The target is a PadR family transcriptional regulator from Actinomycetota, possibly a single domain of the full protein. The site is a surface of strands bordered by loops and helices, and the binder is a 112-residue nanobody.

Target sequence: MGGDFESYSAQLRKGVVQLLVLQVLSAEPLYGYALVKRLEELGEFVAGEGTVYPVLRRLEADGLLSAVWVNDVPGNPRKYYAVTDSGASFLSRTLEEWDRIVAAVHGLREAG

Starting binder: EVQLVESGGGLVQAGGSLRLSCVASGITIRHKPMAWYRQPPGNERDWVATIIEGSTIYADSVKGRFTVSRDNAKNTLYLQMNSLEPEDTATYYCWDDDTDIWGQGTLVTVSS

Modelled complex:
Amino acid sequence: MGGDFESYSAQLRKGVVQLLVLQVLSAEPLYGYALVKRLEELGEFVAGEGTVYPVLRRLEADGLLSAVWVNDVPGNPRKYYAVTDSGASFLSRTLEEWDRIVAAVHGLREAG
Amino acid sequence: EVQLVESGGGLVQAGGSLRLSCVASGITIRHKPMAWYRQPPGNERDWVATIIEGSTIYADSVKGRFTVSRDNAKNTLYLQMNSLEPEDTATYYCWDDDTDIWGQGTLVTVSS
Repeated sequence: MGGDFESYSAQLRKGVVQLLVLQVLSAEPLYGYALVKRLEELGEFVAGEGTVYPVLRRLEADGLLSAVWVNDVPGNPRKYYAVTDSGASFLSRTLEEWDRIVAAVHGLREAG
Repeated sequence: EVQLVESGGGLVQAGGSLRLSCVASGITIRHKPMAWYRQPPGNERDWVATIIEGSTIYADSVKGRFTVSRDNAKNTLYLQMNSLEPEDTATYYCWDDDTDIWGQGTLVTVSS
């Protein structure tokens, strides 16, 4: 990986994609494409379908999400994802860790 | 044997409210995705709402007017219907995703 900003930015964003997915889905169940669109609204944290769908599959496999097919468009059902109790606990711990990271970075900037 | 039995239907004036119940036997509905569907006279069965992980997904036509809940101790799924419109007239069914079992339905008639 090169040393350019785009490469570093991509690495940083990979570290937050799971947090963002869990956070958005904790507010309401969404199907995959709706989730991608919701994440795109965040701008700098854009995660395309190629990144989001593998995360959804992993989170479901780990029991952090559950899913159901909903016939909300007749003849074209969509797979909705929701955060499980385990997923909510995981999200809470992840947010605490991010708060600690943010505090550390902020503290160093203030000192300098 | 798995059975779903809906009740609470009846005749109501537009603007009124009804609460439907779906009592399950032979399965435990706790943590299972469950849904409400309705079949208007002479029409196909339409999706109304799905409950998953304590959250509910609603069809646009009922959002804000209908609320799904469940009582795990009574093994019962509820549909609270407010601000009823004549277009809500239908036979209402509950549905279990895992077994693909439907109830017998309960008729709701909304007069203008």

Residues are numbered sequentially along each chain, with no antibody numbering scheme. All structures and outcomes here are computed, and none has been tested by experiment.

At the start, the binder's CDR2 makes most of the contacts. Its I52 lies against target P29, A67, V68 and A82, its E53 hydrogen-bonds to target S66, and its T50, S55 and I57 sit nearby. Binder P33 in CDR1 touches target V68, while framework W47 covers target V70, N71 and D72. Each mutant is built from, and compared with, the best design so far, called the parent sequence.

What does I57L do to binding?

Prediction: it enhances binding. Leucine keeps isoleucine's contacts with target P29 and Y80. Elsewhere, binder Y37 gains a contact with target N71, while binder T50 eases away from target V70. Moving the side chain's branch may let the loop settle better, though the contacts give no clear cause. I57L joins the parent sequence.

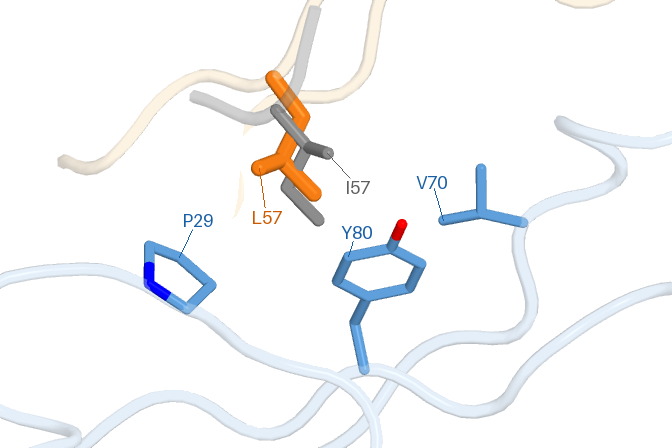
I57L is shown beside target P29, V70 and Y80, with the old side chain gray, the new one orange and target residues blue. Here and below, any dashes link polar atoms that lie close in one sampled model; a bond that most other predictions lack is treated as absent in the text.

Is the E53Y mutant a stronger binder, a weaker one or no different?

Prediction: a much weaker binder. The parent's glutamate hydrogen-bonds to target S66 and lies along A82, V83 and T84. With tyrosine, no reliable binding arrangement emerges. A rigid ring probably cannot reproduce the fit of a flexible chain with a polar tip.

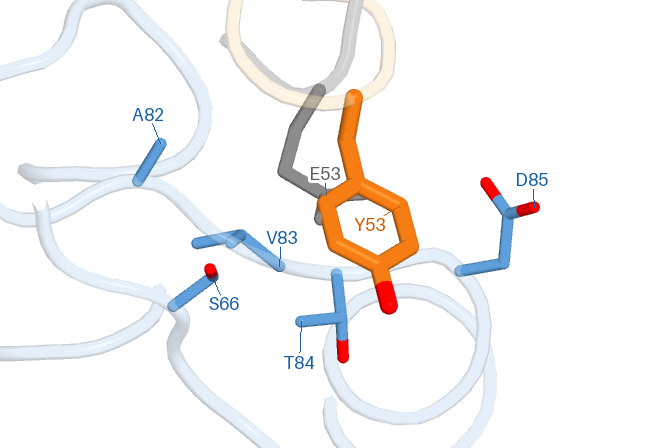
E53Y is shown near target S66, A82, V83 and T84.

How would you characterise the effect of P33I + L57F?

Prediction: strongly unfavourable. Binder P33 normally rests on target V68, and binder L57 on target P29 and Y80. With both enlarged, the nanobody cannot be placed with confidence. Crowding is plausible, but this mutant cannot separate the two changes.

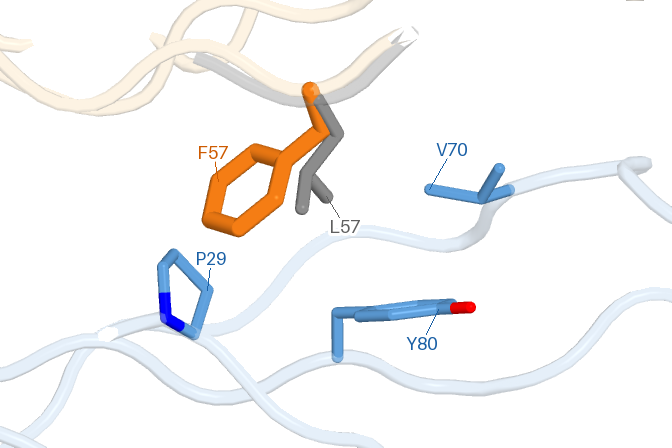
L57F is overlaid on the parent's pose near target P29, V70 and Y80.

Is L57F alone likely to make the binder stickier?

Prediction: no, far less sticky. Again there is no dependable pose, so this change is damaging even without P33I. Phenylalanine is hydrophobic like leucine, but its broad ring may not fit against target P29 and Y80.

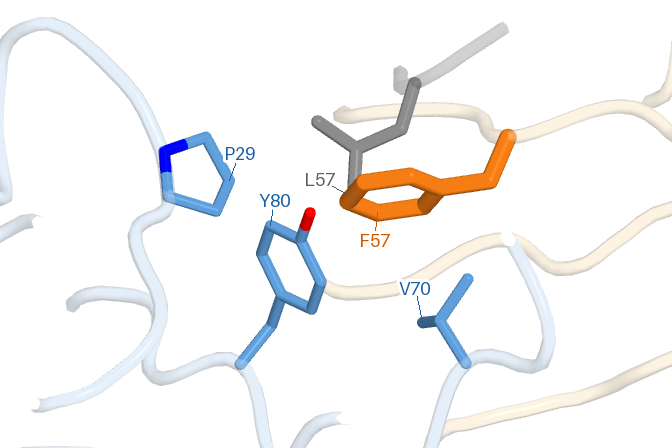
L57F is shown near target P29, V70 and Y80.

What happens to binding with T50L?

Prediction: it is impaired. Threonine only grazes target V68 and V70, whereas leucine packs against both. Binder W95 also reaches target V68, but binder Y37 loses target N71. The extra bulk may shift the nanobody, so added hydrophobic contact need not mean a better fit.

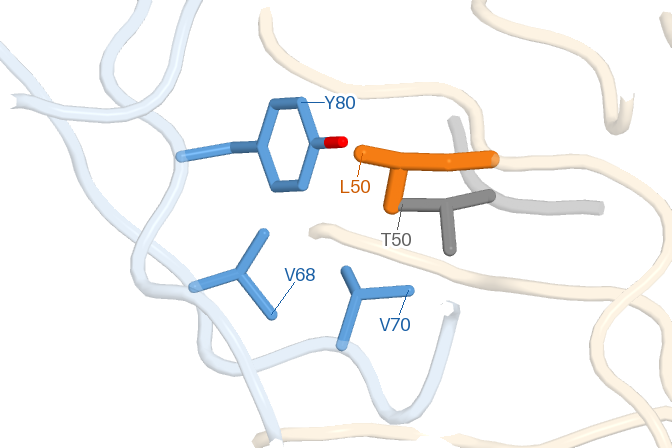
T50L is shown near target V68, V70 and Y80.

Where does S55E belong: stronger, weaker or unchanged?

Prediction: much weaker. The parent's serine touches target P29, and the glutamate mutant finds no convincing pose. The change would put a negative charge near target E28 and against a nonpolar proline ring, which may explain the loss.

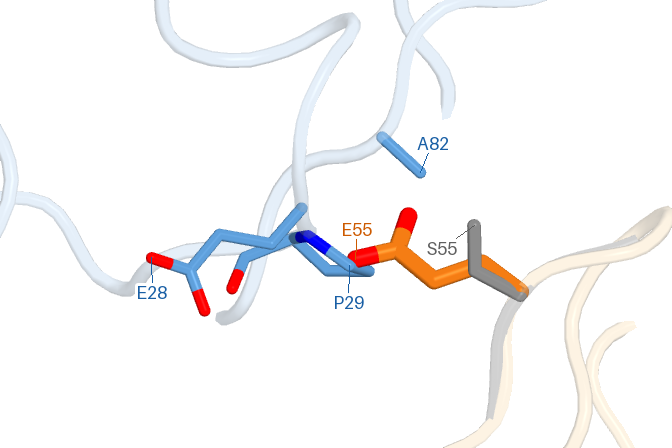
S55E is overlaid on the parent's pose near target E28, P29 and A82.

Is the effect of L57R favourable, unfavourable or neutral?

Prediction: highly unfavourable. Leucine's packing on target P29 and Y80 gives way to an uncertain complex. Arginine is long and charged, and probably suits this nonpolar patch poorly.

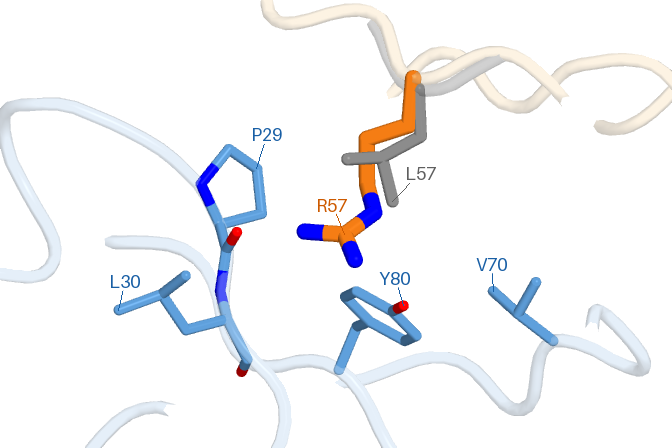
L57R is overlaid on the parent's pose near target P29, L30, V70 and Y80.

Would E53S make the nanobody stickier?

Prediction: no, much less sticky. Serine hardly reaches target S66, A82, V83 or T84, and the hydrogen bond to S66 disappears. Being polar is apparently not enough here without glutamate's length.

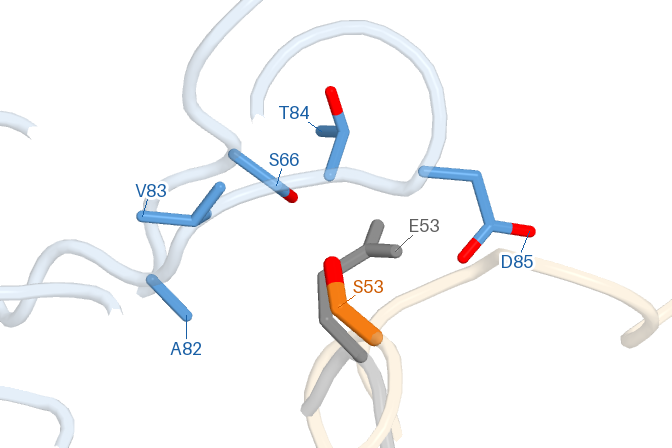
E53S is shown near target S66, A82, V83 and T84.

What does P33F do to binding?

Prediction: it severely impairs binding. The compact proline in CDR1 sits against target V68, and with phenylalanine no trustworthy pose remains. The larger ring may crowd the target strand, and removing proline may also loosen the binder's backbone.

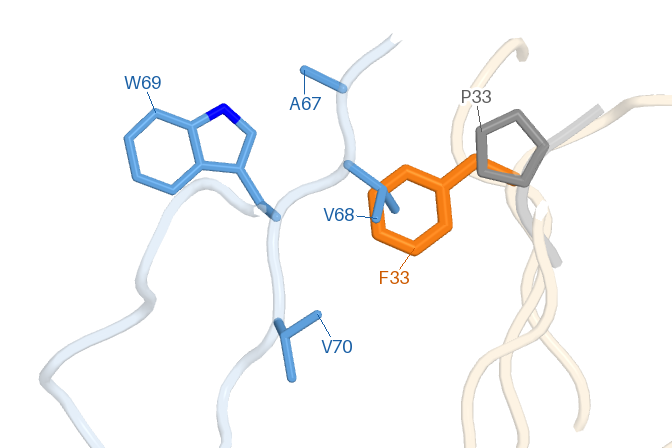
P33F is overlaid on the parent's pose near target A67, V68, W69 and V70.

Does P33G + I52T give a stronger, weaker or unchanged binder?

Prediction: a far weaker binder. In the parent, both residues touch target V68, and I52 also reaches target P29, S66, A67 and A82. The mutant has no well-defined placement. Both changes remove nonpolar surface, a likely cost, but their separate shares are unknown.

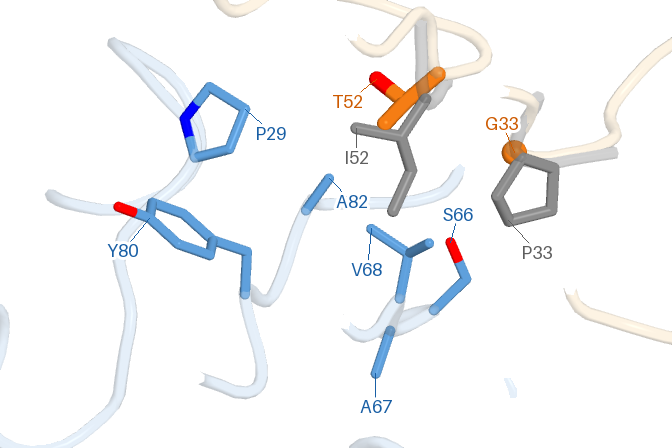
P33G + I52T is overlaid on the parent's pose near target P29, A67, V68 and A82.

How would you describe the effect of I52V?

Prediction: very unfavourable. Valine keeps target V68 and A82 but loses P29, S66 and A67. The neighbouring binder residue, E53, also loses target A82 and V83. Although just one carbon is removed, isoleucine's full reach seems necessary to seat this part of CDR2.

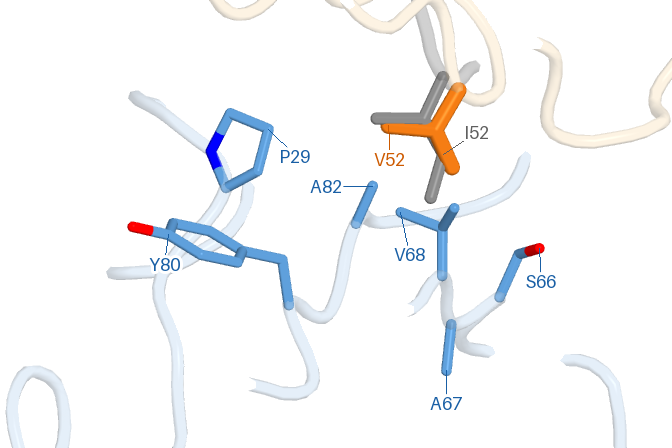
I52V is shown among target P29, S66, A67, V68 and A82.

Is L57V likely to increase stickiness?

Prediction: no, it greatly reduces it. Leucine reaches target P29 and Y80, while the valine mutant has no reliable pose. Valine may simply be too short. Together with phenylalanine and arginine, it suggests narrow limits on size and shape here.

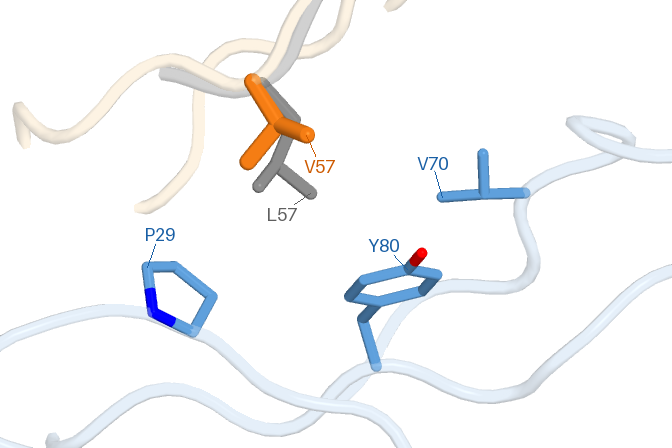
L57V is overlaid on the parent's pose near target P29, V70 and Y80.

How does E53F affect binding?

Prediction: it impairs binding greatly. The ring still touches target S66 and T84, but the hydrogen bond and the contacts with A82 and V83 are gone. Binder Y37 also loses target N71. Like tyrosine and serine, phenylalanine seems unable to match glutamate's combination of reach, flexibility and hydrogen bonding.

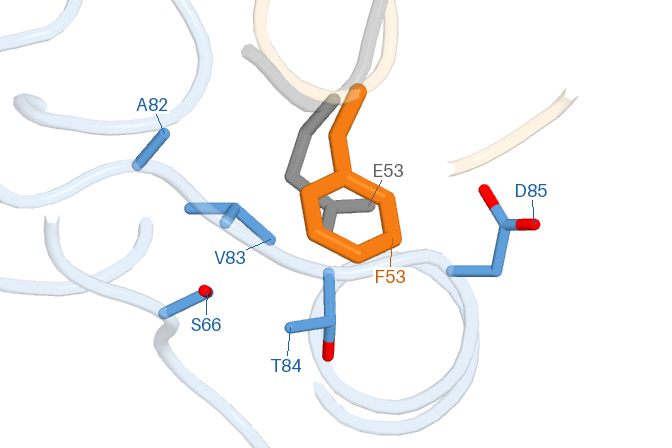
E53F is shown near target S66, A82, V83 and T84.

Which bin does T50S fall into: stronger, weaker or no change?

Prediction: weaker, by a wide margin. Threonine brushes target V68 and V70, and serine brushes only V70. So small a difference in contact does not explain so large a loss. Since leucine also does worse, threonine's branched shape may matter, perhaps by supporting the binder's own strand.

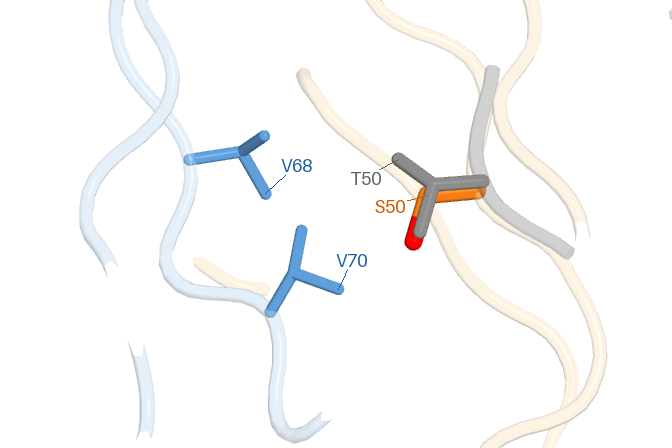
T50S is shown near target V68 and V70.

How would you characterise the effect of G54R + Y58L?

Prediction: favourable, with improved binding. Binder G54 has no lasting contact with the target, but arginine there forms a salt bridge with D85 on a target helix. Binder position 58 makes no consistent contact as either tyrosine or leucine. The charge pair is a plausible reason for the gain, though neither change is tried alone. Both enter the parent sequence.

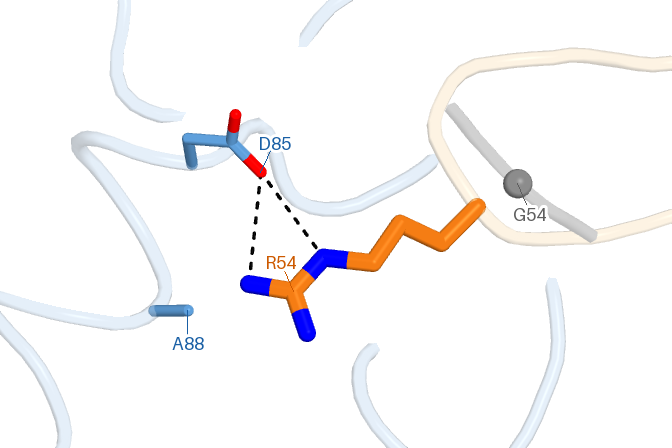
G54R is shown near target D85 and A88.

Is P33S + R54N likely to make the binder stickier?

Prediction: no, less sticky. Serine keeps proline's contact with target V68, and asparagine replaces the salt bridge to target D85 with a hydrogen bond. Binder T50 and W95 gain contacts with target V70 and V68 respectively, while binder E53 loses target V83. Giving up the charge pair could be the cost, but so could losing proline's rigidity.

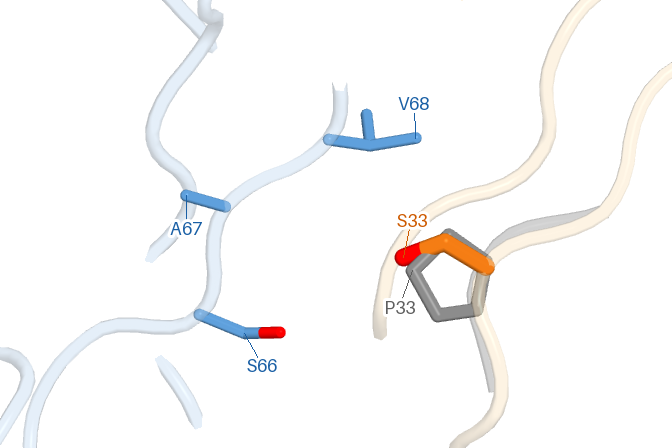
P33S is shown near target S66, A67 and V68.

What does E53S + L57F do to binding?

Prediction: it impairs binding severely. The mutant gives up the glutamate that bonds to target S66 and the leucine that fits target P29 and Y80, and no credible pose is found. Each change is damaging alone in the earlier parent, and having R54 and L58 does not rescue the pair.

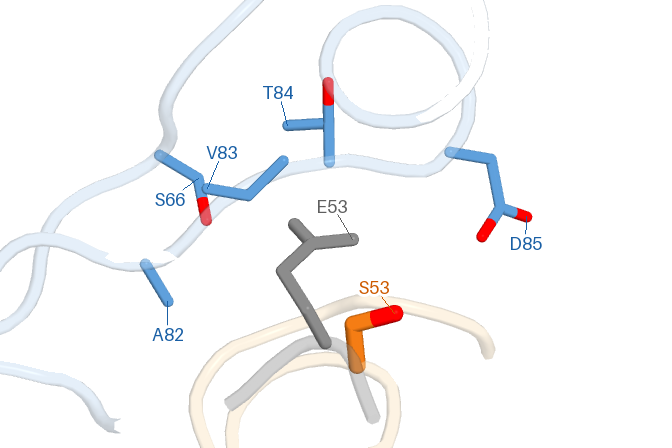
E53S is overlaid on the parent's pose near target S66, A82, V83 and T84.

Is the S55E + D97E mutant stronger, weaker or unchanged?

Prediction: far weaker. In the parent, binder S55 touches target P29, and D97 in CDR3 touches target V68. The mutant's placement is unresolved. S55E alone has a similar effect in the earlier parent, so little can be concluded about lengthening D97.

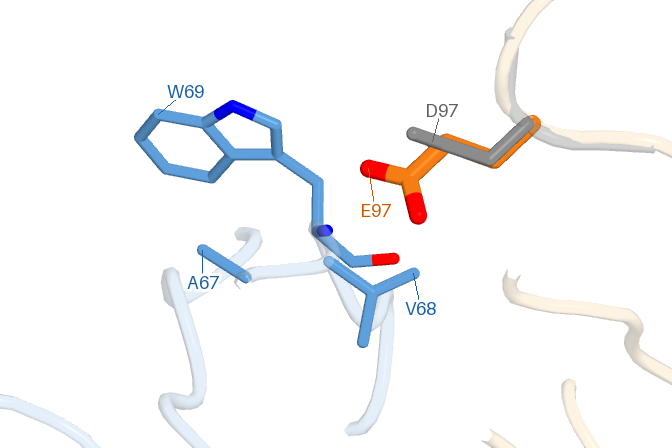
D97E is overlaid on the parent's pose near target A67, V68 and W69.

Is the effect of S55F favourable, unfavourable or neutral?

Prediction: favourable. Serine touches only target P29, whereas phenylalanine spreads over S26, E28, P29 and A82, although binder E53 loses target V83. Aromatic rings often pack well against proline, and this one would cover more surface without bringing glutamate's negative charge near target E28. S55F joins the parent sequence.

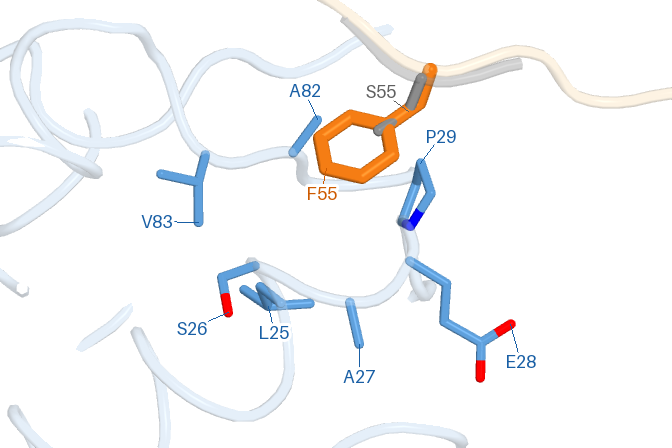
S55F is shown near target S26, E28, P29 and A82.

The best design overall carries G54R + S55F + I57L + Y58L, all in CDR2. It is predicted to bind far better than the starting nanobody, and its interface is modelled with confidence.

Final binder: EVQLVESGGGLVQAGGSLRLSCVASGITIRHKPMAWYRQPPGNERDWVATIIERFTLLADSVKGRFTVSRDNAKNTLYLQMNSLEPEDTATYYCWDDDTDIWGQGTLVTVSS

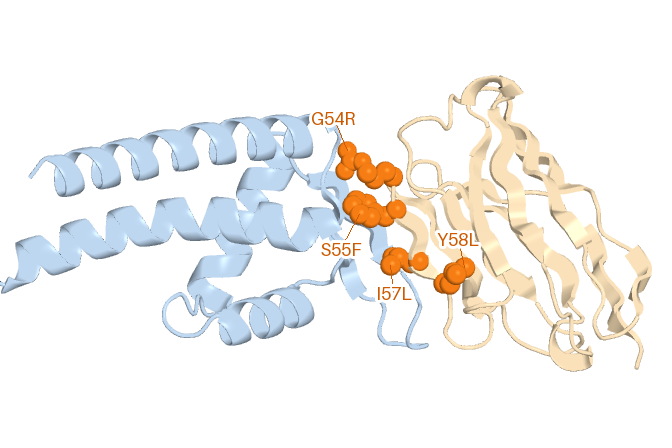
The final complex is shown with the target pale blue, the binder pale orange and the side chains that differ from the start as orange spheres.

For this target, the predictions favour a closely fitted CDR2. They prefer isoleucine at binder position 52, against target A67, V68 and A82, and leucine at 57, against target P29 and Y80. Position 53 does best with glutamate hydrogen-bonded to target S66, and position 55 has room for an aromatic ring over target P29. Arginine at 54 pairs with target D85, though its benefit is not separated from that of L58. Around this core, the best design keeps binder P33, T50 and D97 against target V68, with framework Y37 on target N71 and W47 along target V70 to D72.

The predictions argue against shortening I52, replacing E53 with serine or an aromatic residue, and placing glutamate at 55. They also disfavour phenylalanine, arginine or valine at 57, phenylalanine at 33, and leucine or serine at 50. The pattern they favour is to preserve the size and shape of the closely packed side chains and to add contact at the tip of CDR2, where the starting residues are small.